The target is an endonuclease from Caudoviricetes, possibly a single domain of it: MRTRKRKKMKTPAKGVTLDDKWLRNAAQVKSFREEMLALQQGLCAITKYPIDTGCLDHCHTNGKVRGVLCSEANTLEGRFLSLFKRMKVGEKYNITFEDFLINMGAYLKQDNSDQKYHHKFMEDFRKKVNRLLKEDIRVMLLSDYGIDSQGDKRELVQLYTQAYVNSLNS

The starting design is a minibinder of 82 residues: MPLSPEDRVIYERFLDRTLFNMWRNRGTHNPRSMAGLDAADELGIDRRLLDPFLLELAATFRRHPEALAEYSREMDRRRARR

Predicted structure:
């Protein structure tokens, strides 16, 4: 067995000298998180929902603090970014992650009221109804459309699907 | 058949969640009962209550046909304050 020099010696601290632009330990992170959350009026910077503690988020590329997020927003952002990178979307299409998210948000909010209904929408709707219990469909027919039917499940699914389509056509 | 007072308390939570689901999906043309099914699942509503709650939901909207519009205005006001 090699005799290691196992005596604990008090060695001078070795490390990078950090100035006042750095949060240097967990206590400073906690204090700054509280300060940032107060500046955010107690709200998560993404969800705008009140949070008690939150996470002090930072950019992993440049190290800069960005704000305080609720746990879910912090986790989702990280997972979305990881998937975006793994699929190489930024490289393939020459788009930043933040621009991709902005464009996707705008796309999802666009007004499609003048667009056509896709044929798979009705197929998917019928499948959704068909997965329900027969008695639930009977109650839904009565609740939504005032239709009282004693038919079998196939008839109930057809009636409910047709009543829904009729409500869209008017 | 009127809900018991105990079931009425549970129903009010179910109604609020149903309105929330209708509000957040208001561009999708989903039937009211589909929003109710989602609410029941999300809240863990006892299966024995589902059918009575869907029928009571219809009765609620007959009494208050403006319920979704009022809910939507309140939710939009809250969103704007944030």
């Amino acid at each position: 067995m090699r005799t290691r020099k196992r005596k604990k010696m008090k060695t001078p601290a070795k490390g990078v000298t950090l100035d006042d632009k750095w949060l240097r330990n967990a206590a400073q992170v906690k204090s700054f998180r509280e300060e940032m959350l107060a500046l955010q009026q107690g709200l998560c910077a993404i969800t705008k929902y009140p949070i008690d503690t939150g996470c002090l988020d930072h950019c992993h590329t440049n190290g800069k603090v960005r704000g305080v997020l609720c746990s879910e927003a912090n986790t989702l952002e990280g997972r979305f970014l990881s998937l975006f990178k793994r699929m190489k979307v930024g490289e393939k299409y020459n788009i930043t992650f933040e621009d991709f998210l902005i464009n996707m948000g705008a796309y999802l909010k666009q007004d499609n009221s003048d667009q056509k209904y896709h044929h798979k929408f009705m197929e998917d709707f019928r499948k959704k109804v068909n997965r329900l219990l027969k008695e639930d469909i009977r109650v839904m027919l009565l609740s939504d459309y005032g239709i009282d039917s004693q038919g079998d499940k196939r008839e109930l699914v057809q009636l409910y699907t047709q009543a829904y389509v009729n409500s869209l056509n008017s | 058949m009127p809900l018991s007072p105990e079931d009425r308390v549970i129903y009010e939570r179910f109604l609020d969640r149903t309105l929330f689901n209708m509000w957040r999906n208001r561009g999708t043309h989903n039937p009211r009962s589909m929003a109710g099914l989602d609410a029941a699942d999300e809240l863990g509503i006892d299966r024995r209550l589902l059918d009575p709650f869907l029928l009571e939901l219809a009765a609620t909207f007959r009494r208050h046909p403006e319920a979704l519009a009022e809910y939507s205005r309140e939710m939009d006001r809250r969103r704007a304050r944030r």

The site is mostly helical. Along one stretch of the target, the hydrophobic Leu132, Val139 and Met140 lie among the acidic Glu135, Asp136 and Asp144, and nearby is an aromatic patch formed by Phe125, Tyr160 and Tyr164. The starting binder sets helices 2 and 3 against the first stretch and the loop before helix 2 against the aromatic patch, while helix 4 passes near the target's Lys109. Every structure and outcome described here is computed, and none is measured.

Per the model, R47N probably lowers affinity for the target relative to the starting design. Arg47, in the binder's helix 3, forms a salt bridge with the target's Asp136, and with asparagine there the binder cannot be placed reliably. Asparagine is shorter and uncharged, so the likely cost is a long, positive side chain beside an acidic surface.

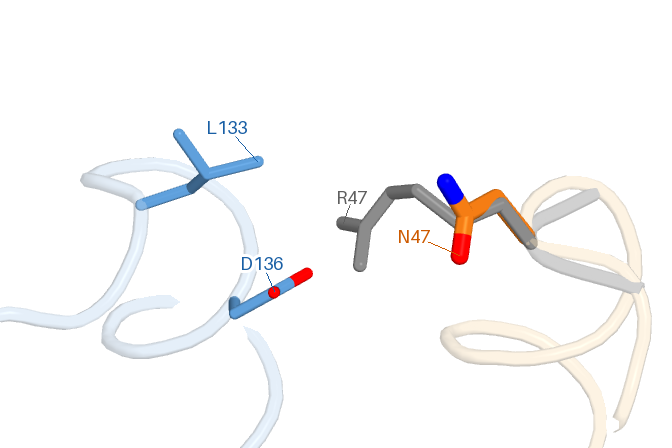
R47N is overlaid on the earlier design's pose near target Leu133 and Asp136, with the old side chain gray, the new one orange and target residues blue. Each close-up shows one of several predicted models, with close polar atoms joined by dashes; the discussion ignores those that don't recur across predictions.

In comparison to the running best, still the starting design, the binder carrying P31I shows a predicted loss of affinity. The binder's loop residue Pro31 rests against the target's Phe125, Tyr160 and Tyr164, whereas the mutant has no well-defined binding mode. Proline stacks well on aromatic rings and restrains the backbone, and isoleucine, though hydrophobic, may reproduce neither the fit nor the loop shape.

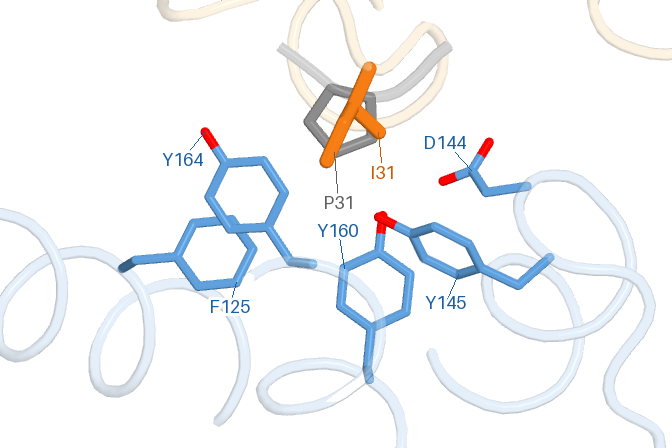
P31I is shown with target Phe125, Tyr145, Tyr160 and Tyr164.

Applied to the running best, S33I is predicted to disfavor binding. Ser33, in the binder's helix 2, lies against the target's Met140 and hydrogen-bonds to its Asp144 through both side chain and backbone. The model finds no convincing arrangement for the mutant. Isoleucine removes the hydroxyl and adds bulk, which plausibly leaves the target's carboxylate crowded and short of a partner.

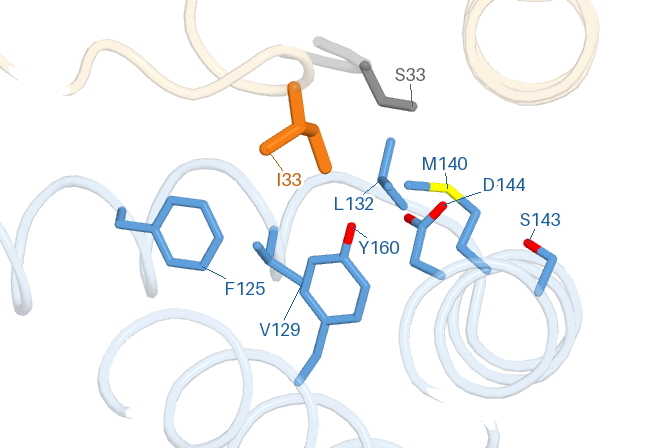
S33I is shown with target Met140, Ser143 and Asp144.

The binder bearing D51E, L54E and R82E is expected to stick to the target worse than the running best. In the binder's helix 3, Asp51 and Leu54 both touch the target's Val139, with Asp51 close to the like charge of target Asp136; the binder's terminal Arg82 leans on target Tyr49. The mutant's placement is uncertain. Keeping one acid and adding another beside an acidic helix may be the problem, but the three effects cannot be separated.

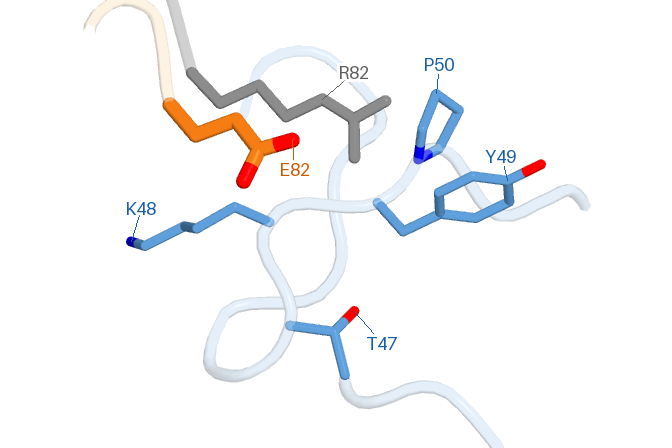
R82E is overlaid on the earlier design's pose near target Lys48, Tyr49 and Pro50.

Per the model, R47N, L50K and L55A together probably lower affinity. Besides giving up the Arg47 salt bridge, the binder changes Leu50, which grazes the target's Asp136, and shortens Leu55, which contacts the target's Val139 and Leu142. No dependable complex emerges. Since R47N is unfavorable alone, this mutant says little about either leucine, and the starting design remains the running best.

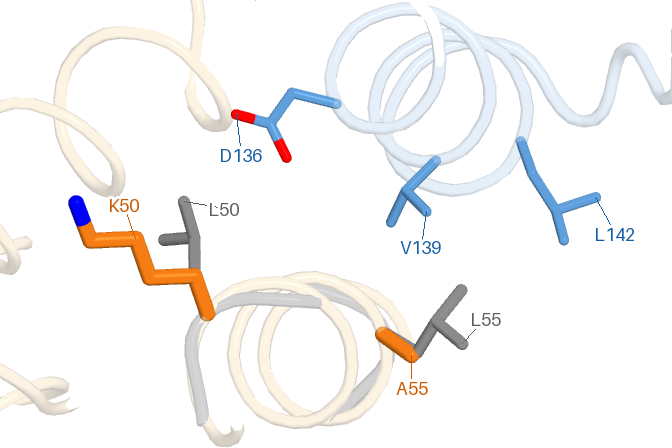
L55A and L50K are overlaid on the earlier design's pose near target Asp136, Val139 and Leu142.

In comparison to the running best, the binder carrying D51L shows a computed gain in affinity. Leucine keeps the aspartate's contact with the target's Val139, adds one with Glu135, and no longer holds a negative charge next to Asp136. Relief of that repulsion is a reasonable explanation, although contacts also shift farther away. The binder's His29 leaves target Leu168 for Tyr145, Tyr164 and Ser167, while binder Pro31 and Met34 lose touch with target Phe125 and Met140, respectively. D51L is carried forward.

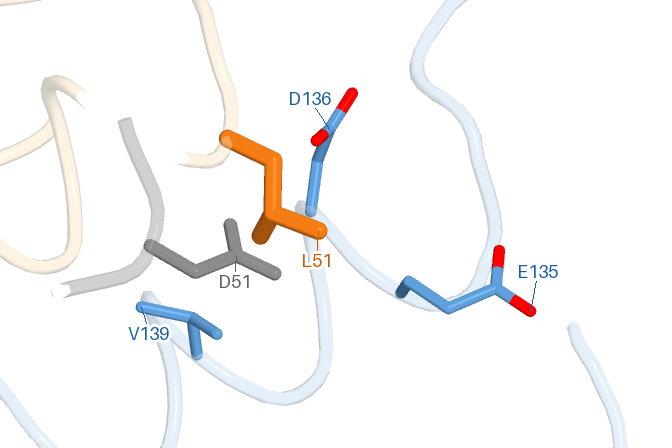
D51L is shown with target Glu135, Asp136 and Val139.

Applied to this new running best, L37S, A58G and R82Y strongly disfavor binding in the model. Beforehand, the binder's Leu37 in helix 2 nestles among target Lys128, Leu132 and Met140, and its Ala58 in helix 3 only brushes target Ser143. Binder Arg82 lies against target Lys48 and Tyr49 and hydrogen-bonds to the backbone of the former. The mutant cannot be positioned with confidence. Serine would remove hydrophobic packing and glycine could loosen the helix, but no single mutation can be blamed.

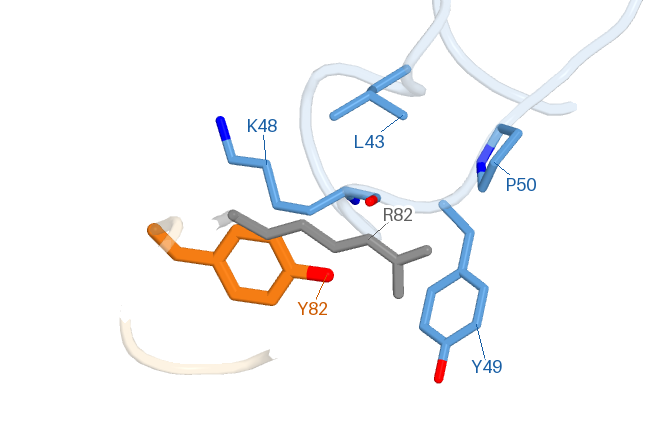
R82Y is overlaid on the earlier design's pose near target Leu43, Lys48 and Tyr49.

The binder bearing S33N is predicted to stick to the target far worse than the running best. Where the binder's Ser33 hydrogen-bonds to the target's Asp144, asparagine yields no trustworthy interface. Asparagine is polar and can donate hydrogen bonds, so polarity alone seems insufficient. Taken with S33I, this suggests a tight space suited to a small hydroxyl side chain.

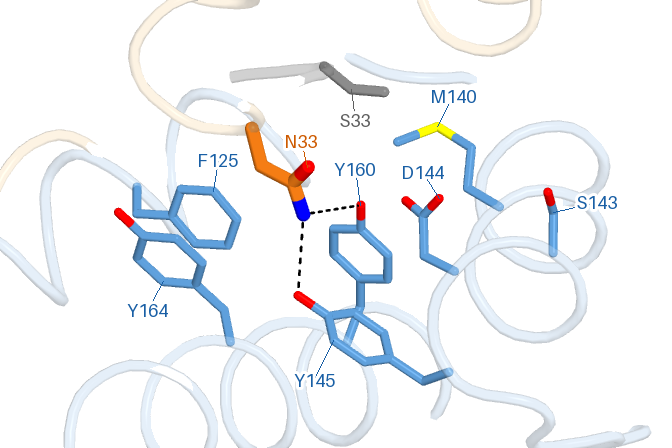
S33N is shown with target Phe125, Met140, Ser143 and Asp144.

Per the model, H29R probably lowers affinity by a large margin. His29, in the binder's loop, hydrogen-bonds to the target's Tyr145 and touches its Tyr164 and Ser167. With arginine, the binding geometry is unresolved. The longer, charged side chain may not fit where the compact ring does.

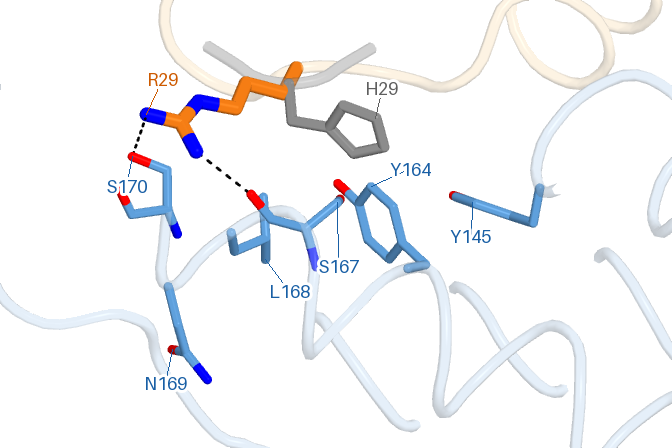
H29R is shown with target Tyr145, Tyr164, Ser167 and Leu168.

In comparison to the running best, the binder carrying H29G, N30M and L51S shows a gain in modelled affinity. In the binder's loop, Gly29 gives up the hydrogen bond to target Tyr145 and makes only glancing contacts, while Met30 skims target Tyr164, replacing an asparagine with no steady partner. In helix 3, Ser51 trades leucine's packing for a hydrogen bond to target Asp136.

New contacts also appear just before the mutated loop positions: binder Trp23 meets target Lys109, binder Arg26 meets target Asp111, and the backbone of binder Thr28 hydrogen-bonds to target Tyr117. Glycine's flexibility may let this segment settle onto the target, though no mutant isolates that effect. All three mutations are carried forward.

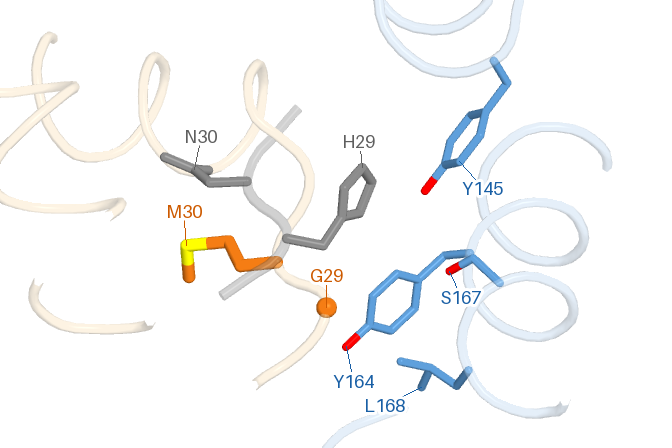
H29G and N30M are shown with target Tyr145, Tyr164, Ser167 and Leu168.

Applied to the running best, R79E is computed to favor binding. Arg79, in the binder's helix 4, has no persistent target contact at this stage, whereas Glu79 forms a salt bridge with the target's Lys109. Binder Arg26 also gains a hydrogen bond to that lysine's backbone. The new pairings appear to outweigh the approach of binder Arg82 to the same positive charge, and R79E joins the running best.

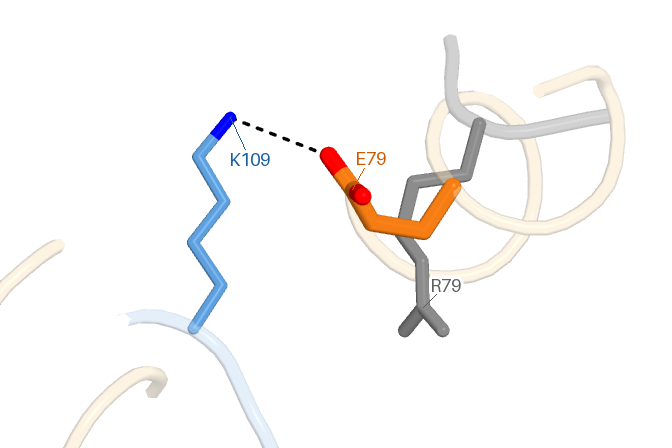
R79E is shown with target Lys109.

The binder bearing W23Y is expected to stick to the target worse than the running best. Trp23, in the binder's helix 1, lies against the target's Lys109. Tyrosine keeps no steady contact, and the hydrogen bond from binder Arg26 to that lysine's backbone disappears too. The broader indole ring probably covers the lysine in a way the smaller ring cannot.

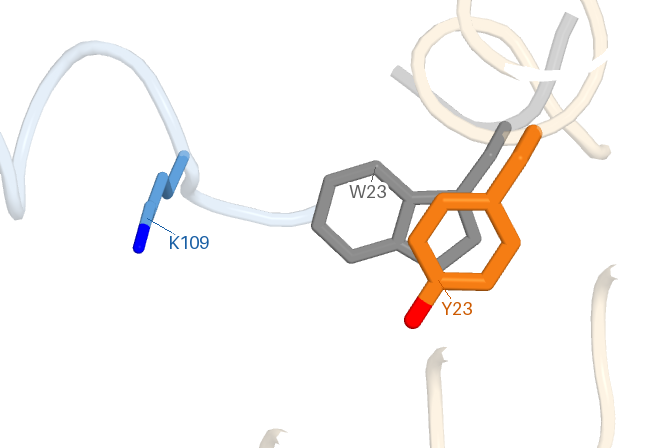
W23Y is shown with target Lys109.

Per the model, R26K probably lowers affinity sharply. The binder's loop residue Arg26 engages both the backbone of target Lys109 and target Asp111, while lysine only just reaches target Ser113. Binder Trp23 and Leu50 also lose their contacts with target Lys109 and Asp136, and new contacts from binder Pro31, Arg32 and Leu54 do not make up the difference. Because the charge is unchanged, the reach and hydrogen-bonding geometry of arginine's flat guanidinium group are likely what matter.

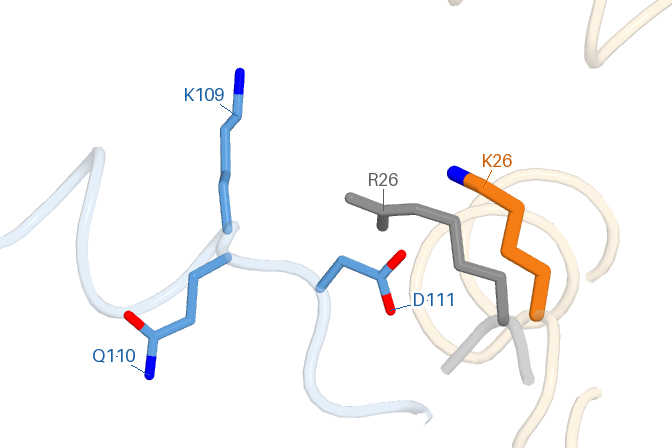
R26K is shown with target Lys109, Gln110 and Asp111.

In comparison to the running best, the binder carrying L55E shows essentially no change in predicted affinity. Leucine and glutamate at this helix 3 position both touch the target's Val139. Glutamate's methylene groups may supply the contact while its charge stays in solvent. The mutation is not kept.

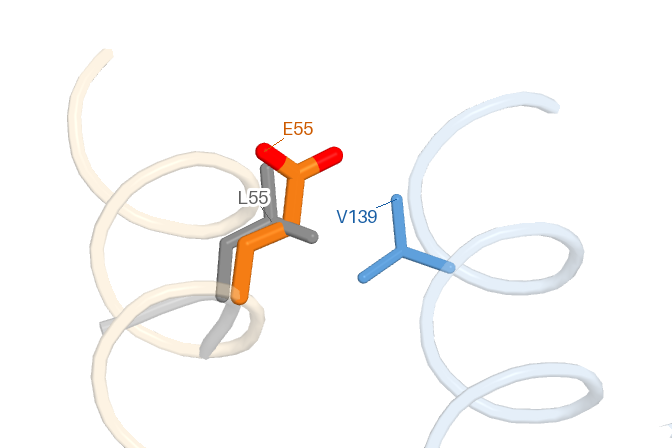
L55E is shown with target Val139.

Applied to the running best, S51A is about binding-neutral in the model. The binder loses the hydrogen bond from Ser51 to the target's Asp136, and alanine sits only lightly against target Glu135, Asp136 and Val139. That hydrogen bond therefore seems to add little, which supports the idea that the main need here is to avoid a negative charge. Ser51 stays.

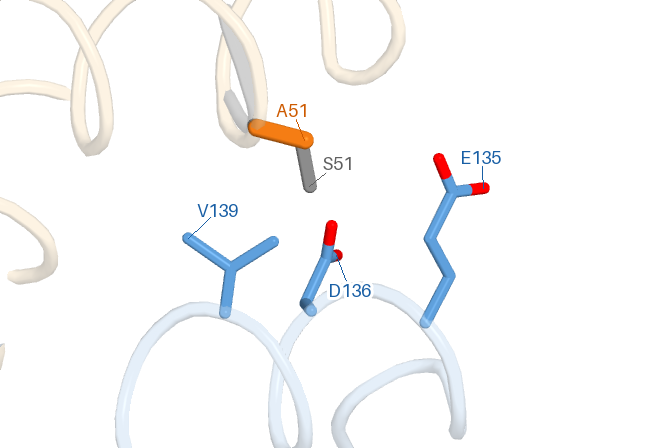
S51A is shown with target Glu135, Asp136 and Val139.

The best design overall differs from the start by H29G, N30M, D51S and R79E, and is predicted to bind far better. Its sequence is: MPLSPEDRVIYERFLDRTLFNMWRNRGTGMPRSMAGLDAADELGIDRRLLSPFLLELAATFRRHPEALAEYSREMDRREARR

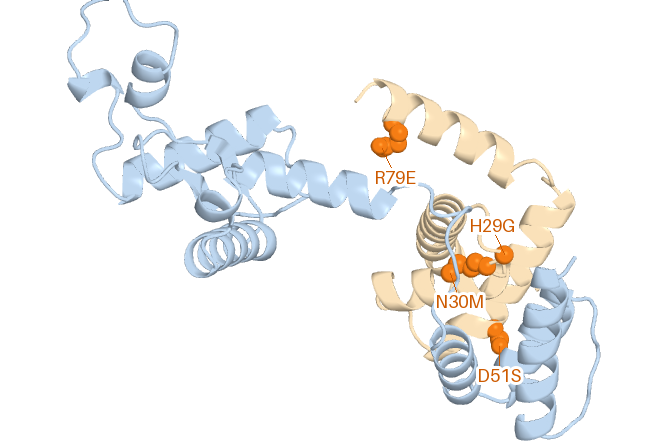
The whole final complex is shown with the target pale blue, the binder pale orange and the side chains that differ from the start as orange spheres.

The predictions favor a binder that holds the helical site and also reaches the region around the target's Lys109, as this confidently modelled complex does. At the center, they favor proline at binder position 31 against target Tyr160 and Tyr164, and serine at 33 hydrogen-bonded to target Ser143 and Asp144. Beside these, the binder's Met34 and Leu37 supply hydrophobic packing and its Asp38 pairs with target Lys128, although none of the three is tested alone. Around target Lys109, the preferred binder residues are tryptophan at 23, arginine at 26 and glutamate at 79.

Along the binder's helix 3, the predictions favor arginine over asparagine at 47, though in the final complex it rests on target Leu133 instead of pairing with Asp136. Position 51 does well uncharged, with serine and alanine about equal, and position 55 accepts leucine or glutamate. Glycine at 29 and methionine at 30 are supported only as part of a combined change. What the predictions disfavor in the binder is an acid facing target Asp136, a larger side chain at 33, isoleucine at 31, arginine at 29, and the seemingly conservative swaps to tyrosine at 23 and lysine at 26.